The target is a Rho-binding antiterminator from Dyadobacter, possibly a single domain of the full protein. The site we are looking at is a stretch of strands and the loops around them, where hydrophobic side chains lie alongside charged ones. Every structure and outcome here is a computed prediction, and none comes from an assay.

The target reads: MDLRTTLSVNESFIEMLVDCKNRGAKAEMILDINGLERAEGVIQQIHTDDPNPYIELQDGTKIVEKTIIALNGIFRPEYSGC

Our starting binder is a nanobody: QVQLVESGGGLVQAGGSLRLSCAASGSISNILLGGWYRQAPGKQRELVAAIFSNGGTIYADSVKGRFTISRDNAKNTVYLQMNSLKPGDTAVYYCNLFDWDDGDLDSYWGQGTQVTVSS

Numbering runs sequentially along each chain, without an antibody scheme. Every change is made in the binder, on the running best.

We begin with Ala50Val, which our computational screen predicts to weaken binding. Ala50, in CDR2, only grazes the target's Leu36, and the valine mutant has no reliable pose. There may be too little room for a branched side chain.

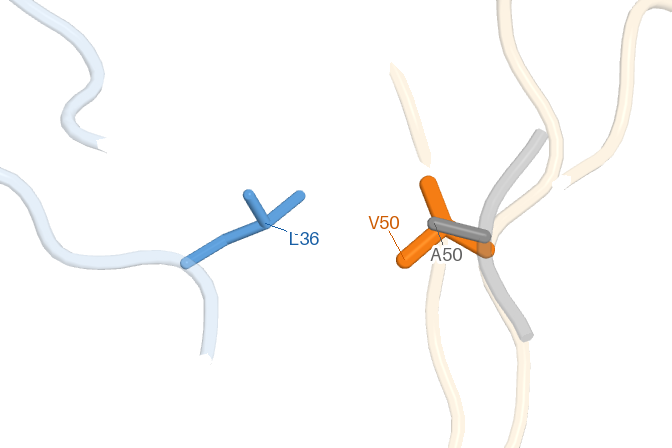
Ala50Val beside the target's Leu36, with the old side chain gray, the new one orange and target residues blue. In every panel, a dashed line is a polar contact in that particular model; the description keeps to bonds found in a majority of the models.

With Gly56Asp in place, the target is predicted to be engaged worse than by the running best. This CDR2 glycine lies lightly against the target's Tyr79, Ser80 and Gly81, and aspartate leaves the pose uncertain. Perhaps the loop needs glycine's small size or backbone freedom.

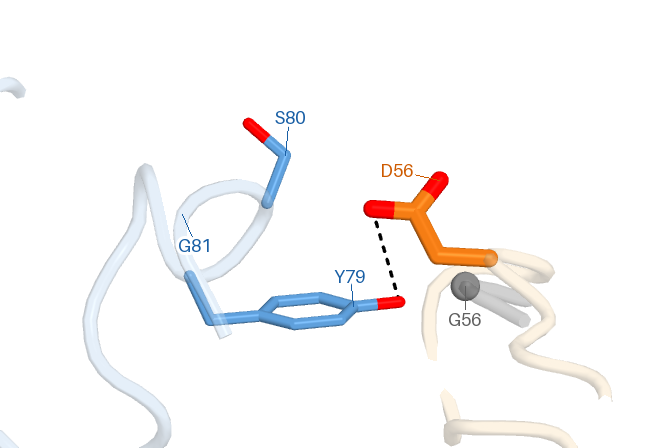
Gly56Asp with the target's Tyr79, Ser80 and Gly81.

What Ala50Glu, Gly55Gln and Trp100Ser produce together is weaker predicted binding. Ala50 and Gly55 brush the target's Leu36 and Gly81 respectively, while Trp100, in CDR3, rests on its Glu28, Asn72 and Gly73. No convincing complex emerges, and we cannot divide the blame.

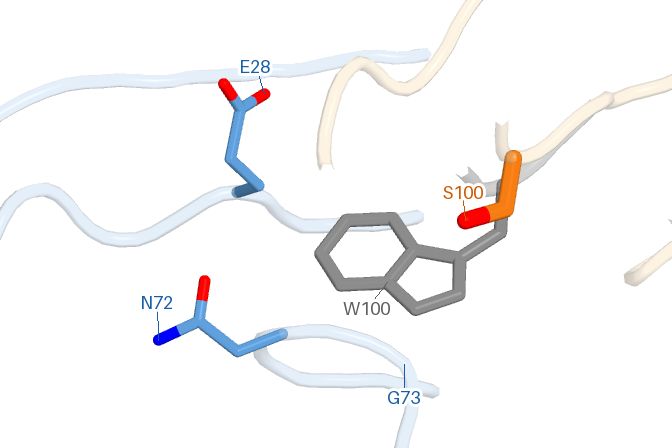
Trp100Ser, laid onto the earlier pose, with the target's Glu28, Asn72 and Gly73.

The screen predicts that Gly56Leu, Gly103Asn and Leu105Ser together weaken binding. Leu105 lies against the target's Arg38 and hydrogen-bonds to it through the backbone, and Gly103 skims its Glu28. The mutant cannot be placed with confidence. Lost leucine packing could matter, as could replacing either glycine.

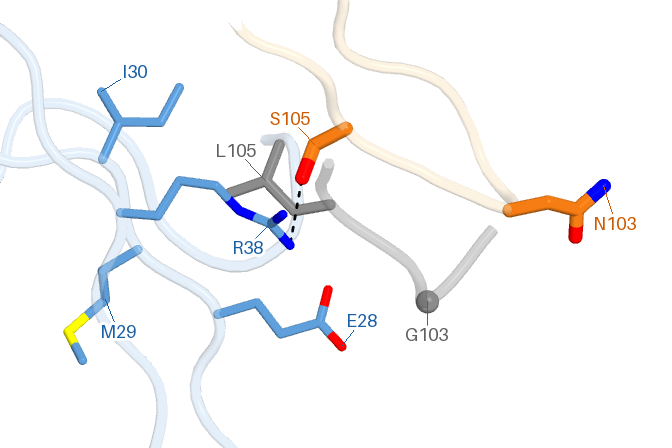
Leu105Ser and Gly103Asn with the target's Glu28, Met29, Ile30 and Arg38.

With Asn54Val, the modelled nanobody engages the target better than the running best does. In CDR2, asparagine hydrogen-bonds to the target's Thr6 and Tyr79 backbone and touches Ser80. Valine instead nestles against Thr5, Thr6, Phe75, Tyr79 and Ser80, with a backbone hydrogen bond to Gly81.

The binder's Gly56 also gains a backbone bond to Tyr79, and its Phe52 reaches Leu36, though its Ile58 leaves Tyr79. A compact hydrophobic group seems to seat the loop so that the backbones can pair. We carry Val54 forward.

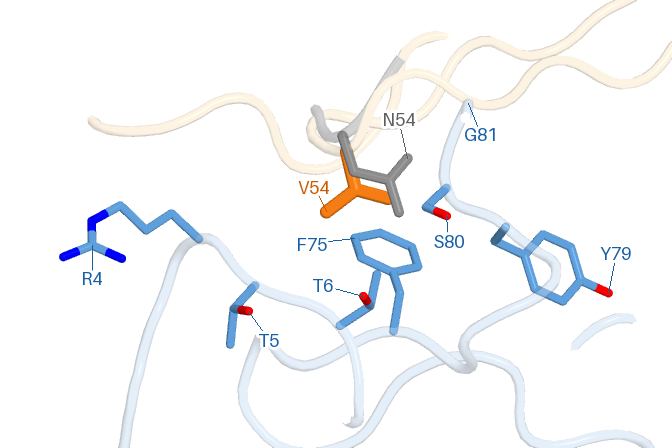
Asn54Val with the target's Thr5, Thr6, Phe75, Tyr79, Ser80 and Gly81.

What Phe52Trp produces is weaker predicted binding. Phe52, also in CDR2, sits among the target's Leu36, Ile69, Phe75 and Tyr79. Tryptophan gives no dependable pose, suggesting that this hydrophobic patch is particular about shape.

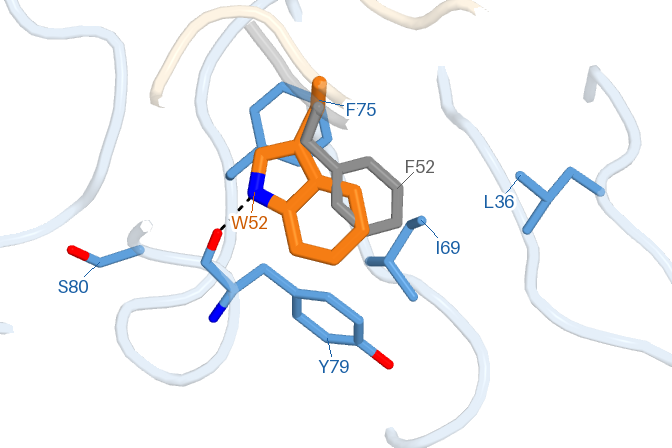
Phe52Trp with the target's Leu36, Ile69, Phe75 and Tyr79.

In the screen, Phe52Asp, Ser53Phe and Val54Asn are predicted to weaken binding greatly. They put a charge at that hydrophobic patch, add bulk where serine just reaches the target's Phe75, and undo the valine. The pose is unresolved, and any of these could contribute.

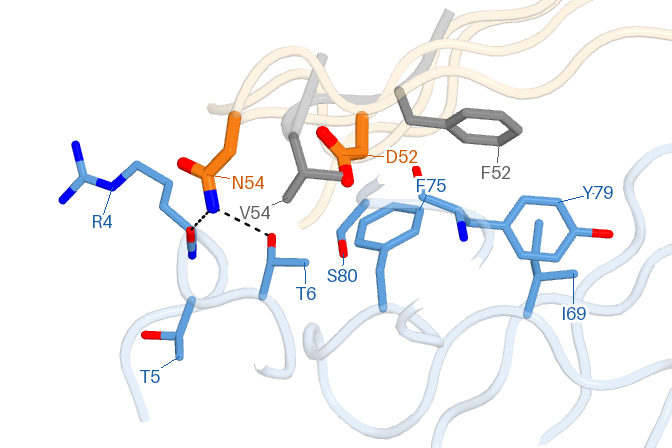
Val54Asn and Phe52Asp with the target's Thr5, Thr6, Ile69, Phe75, Tyr79 and Ser80.

With Phe52Ile, Gly55Asp and Leu105Phe, predicted engagement is far worse than for the running best. Position 52 loses its ring, a charge arrives beside the target's Tyr79 to Gly81, and a ring replaces the leucine lying on its Glu28, Ile30 and Arg38. Without a trustworthy pose, these effects stay entangled.

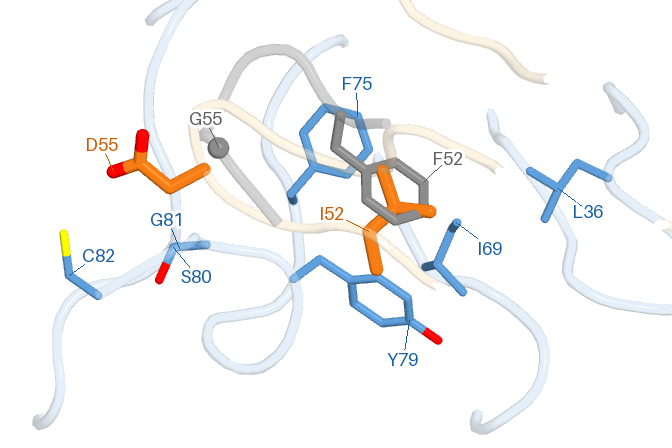
Phe52Ile and Gly55Asp, laid onto the earlier pose, with the target's Leu36, Ile69, Phe75, Tyr79, Ser80 and Gly81.

Gly56Ile produces much weaker predicted binding. The glycine now bonds backbone to backbone with the target's Tyr79, and isoleucine yields no settled complex. Charged and hydrophobic replacements have both fared poorly, so the trouble may be having a side chain here at all.

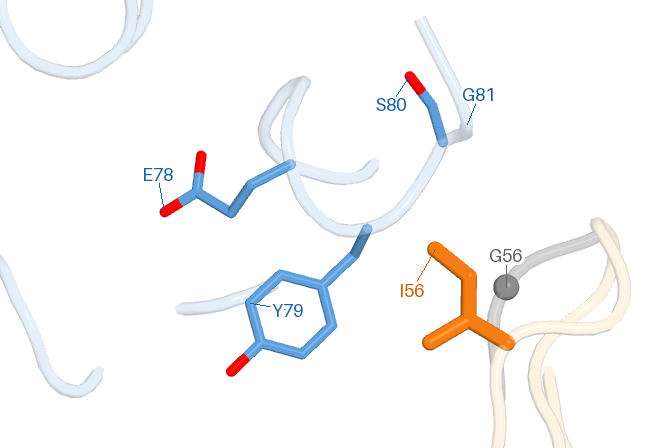
Gly56Ile with the target's Glu78, Tyr79, Ser80 and Gly81.

Our screen predicts that Phe98Trp weakens binding. Either ring at this CDR3 position covers the target's Ile30, Leu36, Glu37 and Arg38. Elsewhere, the binder's Leu33 gains Phe75 and its Ile58 regains Tyr79, while its Phe52 loses Leu36. These shifts do not clearly explain the decline.

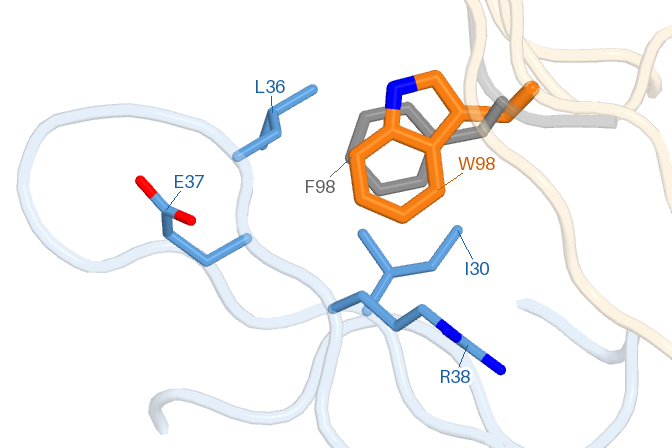
Phe98Trp with the target's Ile30, Leu36, Glu37 and Arg38.

With Leu33Ile in place, the target is predicted to be engaged better than by the running best. Leucine, in CDR1, touches the target's Ile30 and Leu36. Isoleucine keeps both and adds Phe75, although the binder's Phe52 lets go of Leu36. Branching nearer the backbone appears to fit this hydrophobic surface more closely, and Ile33 stays.

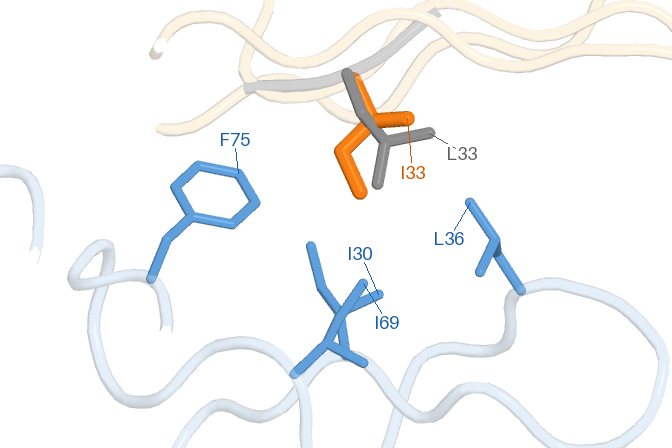
Leu33Ile with the target's Ile30, Leu36, Ile69 and Phe75.

What Trp100Met produces is essentially unaltered predicted binding. Methionine holds on to the target's Asn72 but gives up Glu28 and Gly73, so the large ring seems dispensable. The running best keeps its tryptophan.

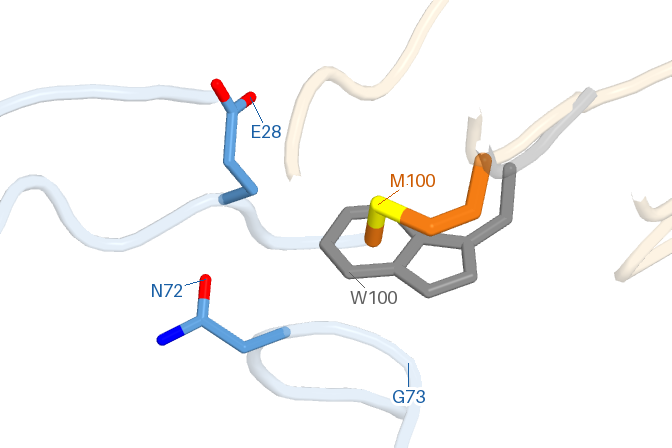
Trp100Met with the target's Glu28, Asn72 and Gly73.

In the screen, Phe98Leu is predicted to weaken binding sharply. Of the target residues under the ring, leucine retains only Arg38. The binder's Leu32 also loses Ile30, its Leu105 loses Glu28, and its Asp106 loses a salt bridge to Arg38. Phenylalanine seems to brace its neighbours, with a fit that neither a smaller nor a larger residue matches.

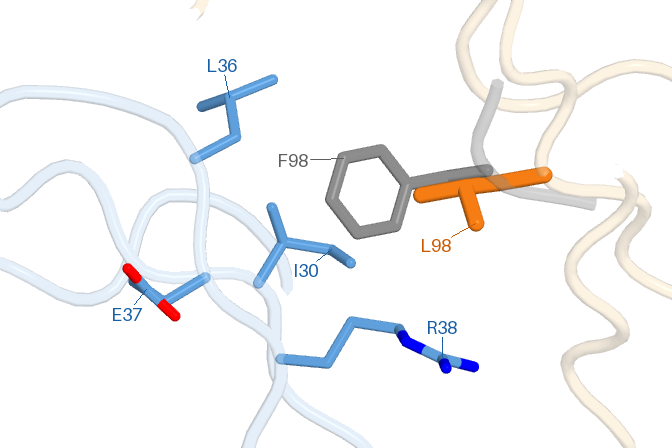
Phe98Leu with the target's Ile30, Leu36, Glu37 and Arg38.

With Ser107Asp, the target is engaged about as well as by the running best, according to the prediction. Where this CDR3 serine hardly reaches the target's Arg38, aspartate forms a salt bridge. But the binder's Asp106 loses its own, so one bridge apparently just replaces another, and we keep serine.

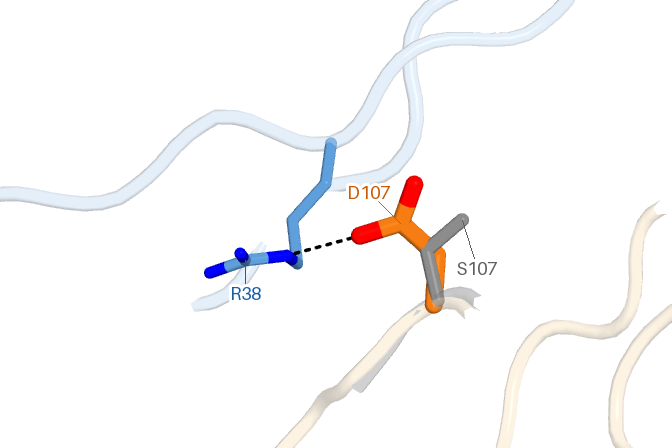
Ser107Asp with the target's Arg38.

Ile28Leu produces little difference in predicted binding. Neither side chain at this CDR1 position makes lasting contact with the target, which probably explains the indifference. Isoleucine remains.

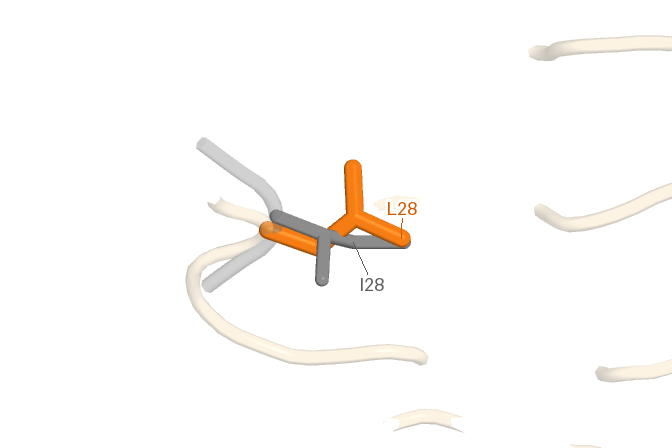
Ile28Leu, with no target residue near enough to draw.

The screen predicts that Asp102Gln leaves binding about unchanged. This CDR3 aspartate touches the target's Met1 in the starting design but has no stable partner by now, and glutamine finds none either. Its charge seems to matter little, and the change is not kept.

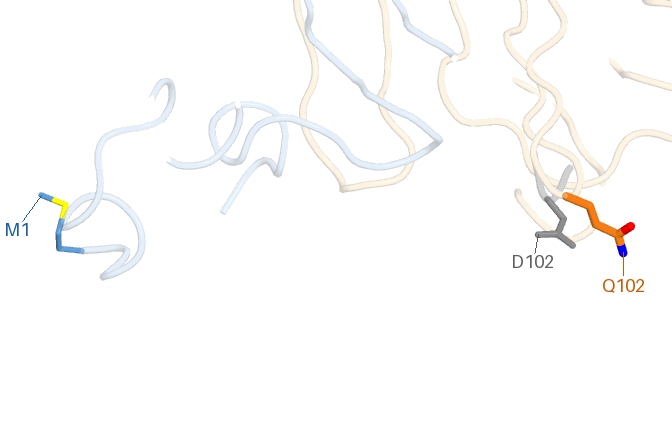
Asp102Gln with the target's Met1.

With Ile33Gln, predicted engagement falls far below that of the running best. Isoleucine's contacts with the target's Ile30, Leu36 and Phe75 give way to an uncertain pose. A polar amide is probably costly to bury among side chains that offer it no hydrogen bonds.

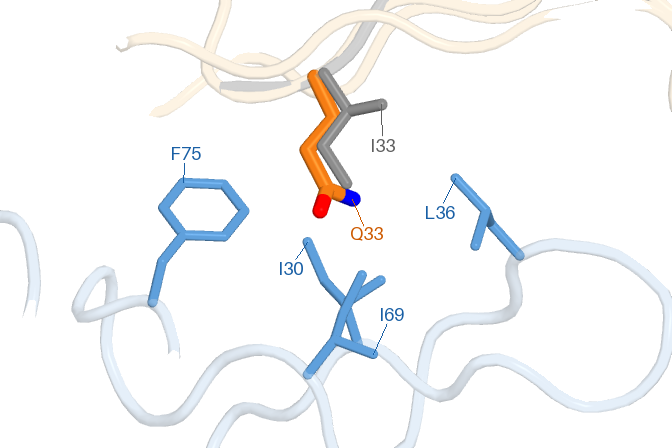
Ile33Gln, laid onto the earlier pose, with the target's Ile30, Leu36, Ile69 and Phe75.

What Gly34Met, Ile58Phe and Trp100Met produce together is tighter predicted binding. Positions 34 in CDR1 and 58 in CDR2 make no steady target contact before or after, and Met100 again keeps only Asn72. The binder's Asp104 gains a salt bridge to the target's Lys26, while its Phe52 loses Ile69. Trp100Met alone makes little difference, so the other changes may help indirectly, perhaps by shaping the loops, but none can be singled out. All three are kept.

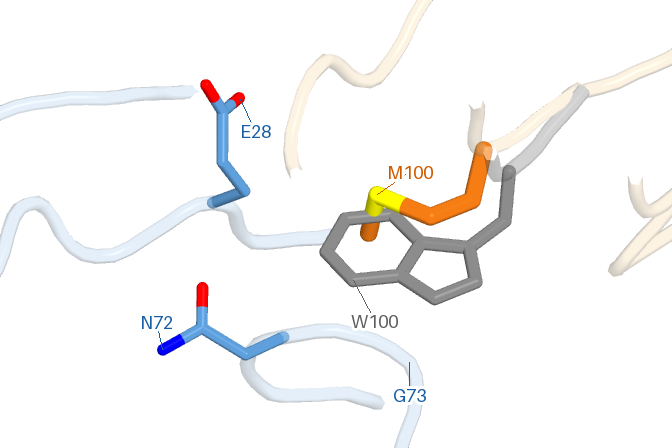
Trp100Met in the combined mutant, with the target's Glu28, Asn72 and Gly73.

That mutant is our best overall, carrying Leu33Ile, Gly34Met, Asn54Val, Ile58Phe and Trp100Met. It is predicted to bind far better than the starting nanobody, with moderate confidence in the modelled interface.

Its sequence is: QVQLVESGGGLVQAGGSLRLSCAASGSISNILIMGWYRQAPGKQRELVAAIFSVGGTFYADSVKGRFTISRDNAKNTVYLQMNSLKPGDTAVYYCNLFDMDDGDLDSYWGQGTQVTVSS

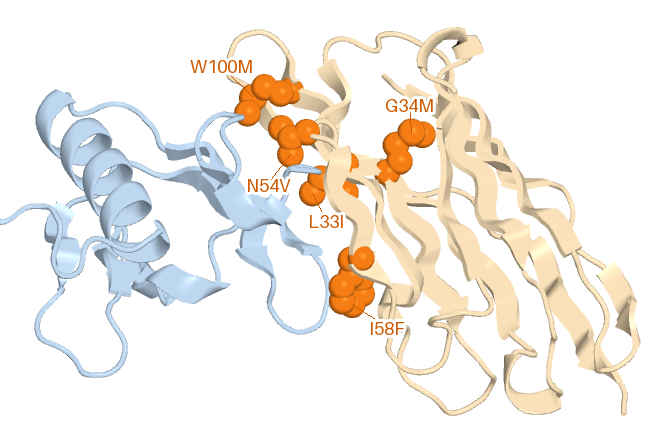
The final complex, with the target pale blue, the binder pale orange and the changed side chains as orange spheres.

So what does this target want? The predictions favor closely fitted hydrophobic cover for its Ile30, Leu36, Phe75 and Tyr79. On the binder, that means isoleucine at 33 beside Leu32, and phenylalanine at both 52 and 98. They favor valine at 54 and glycine at 56, where the binder's backbone pairs with the target's Gly81 and Tyr79. The binder's Leu105 against Arg38 and its framework Tyr37, bonded to the Leu36 backbone, also persist, though neither is tested alone.

There is more freedom at binder positions 28, 100, 102 and 107, where the single changes tried make little predicted difference. What the predictions advise against is enlarging Ala50 or Gly56, resizing the phenylalanines at 52 and 98, or putting a polar side chain at 33.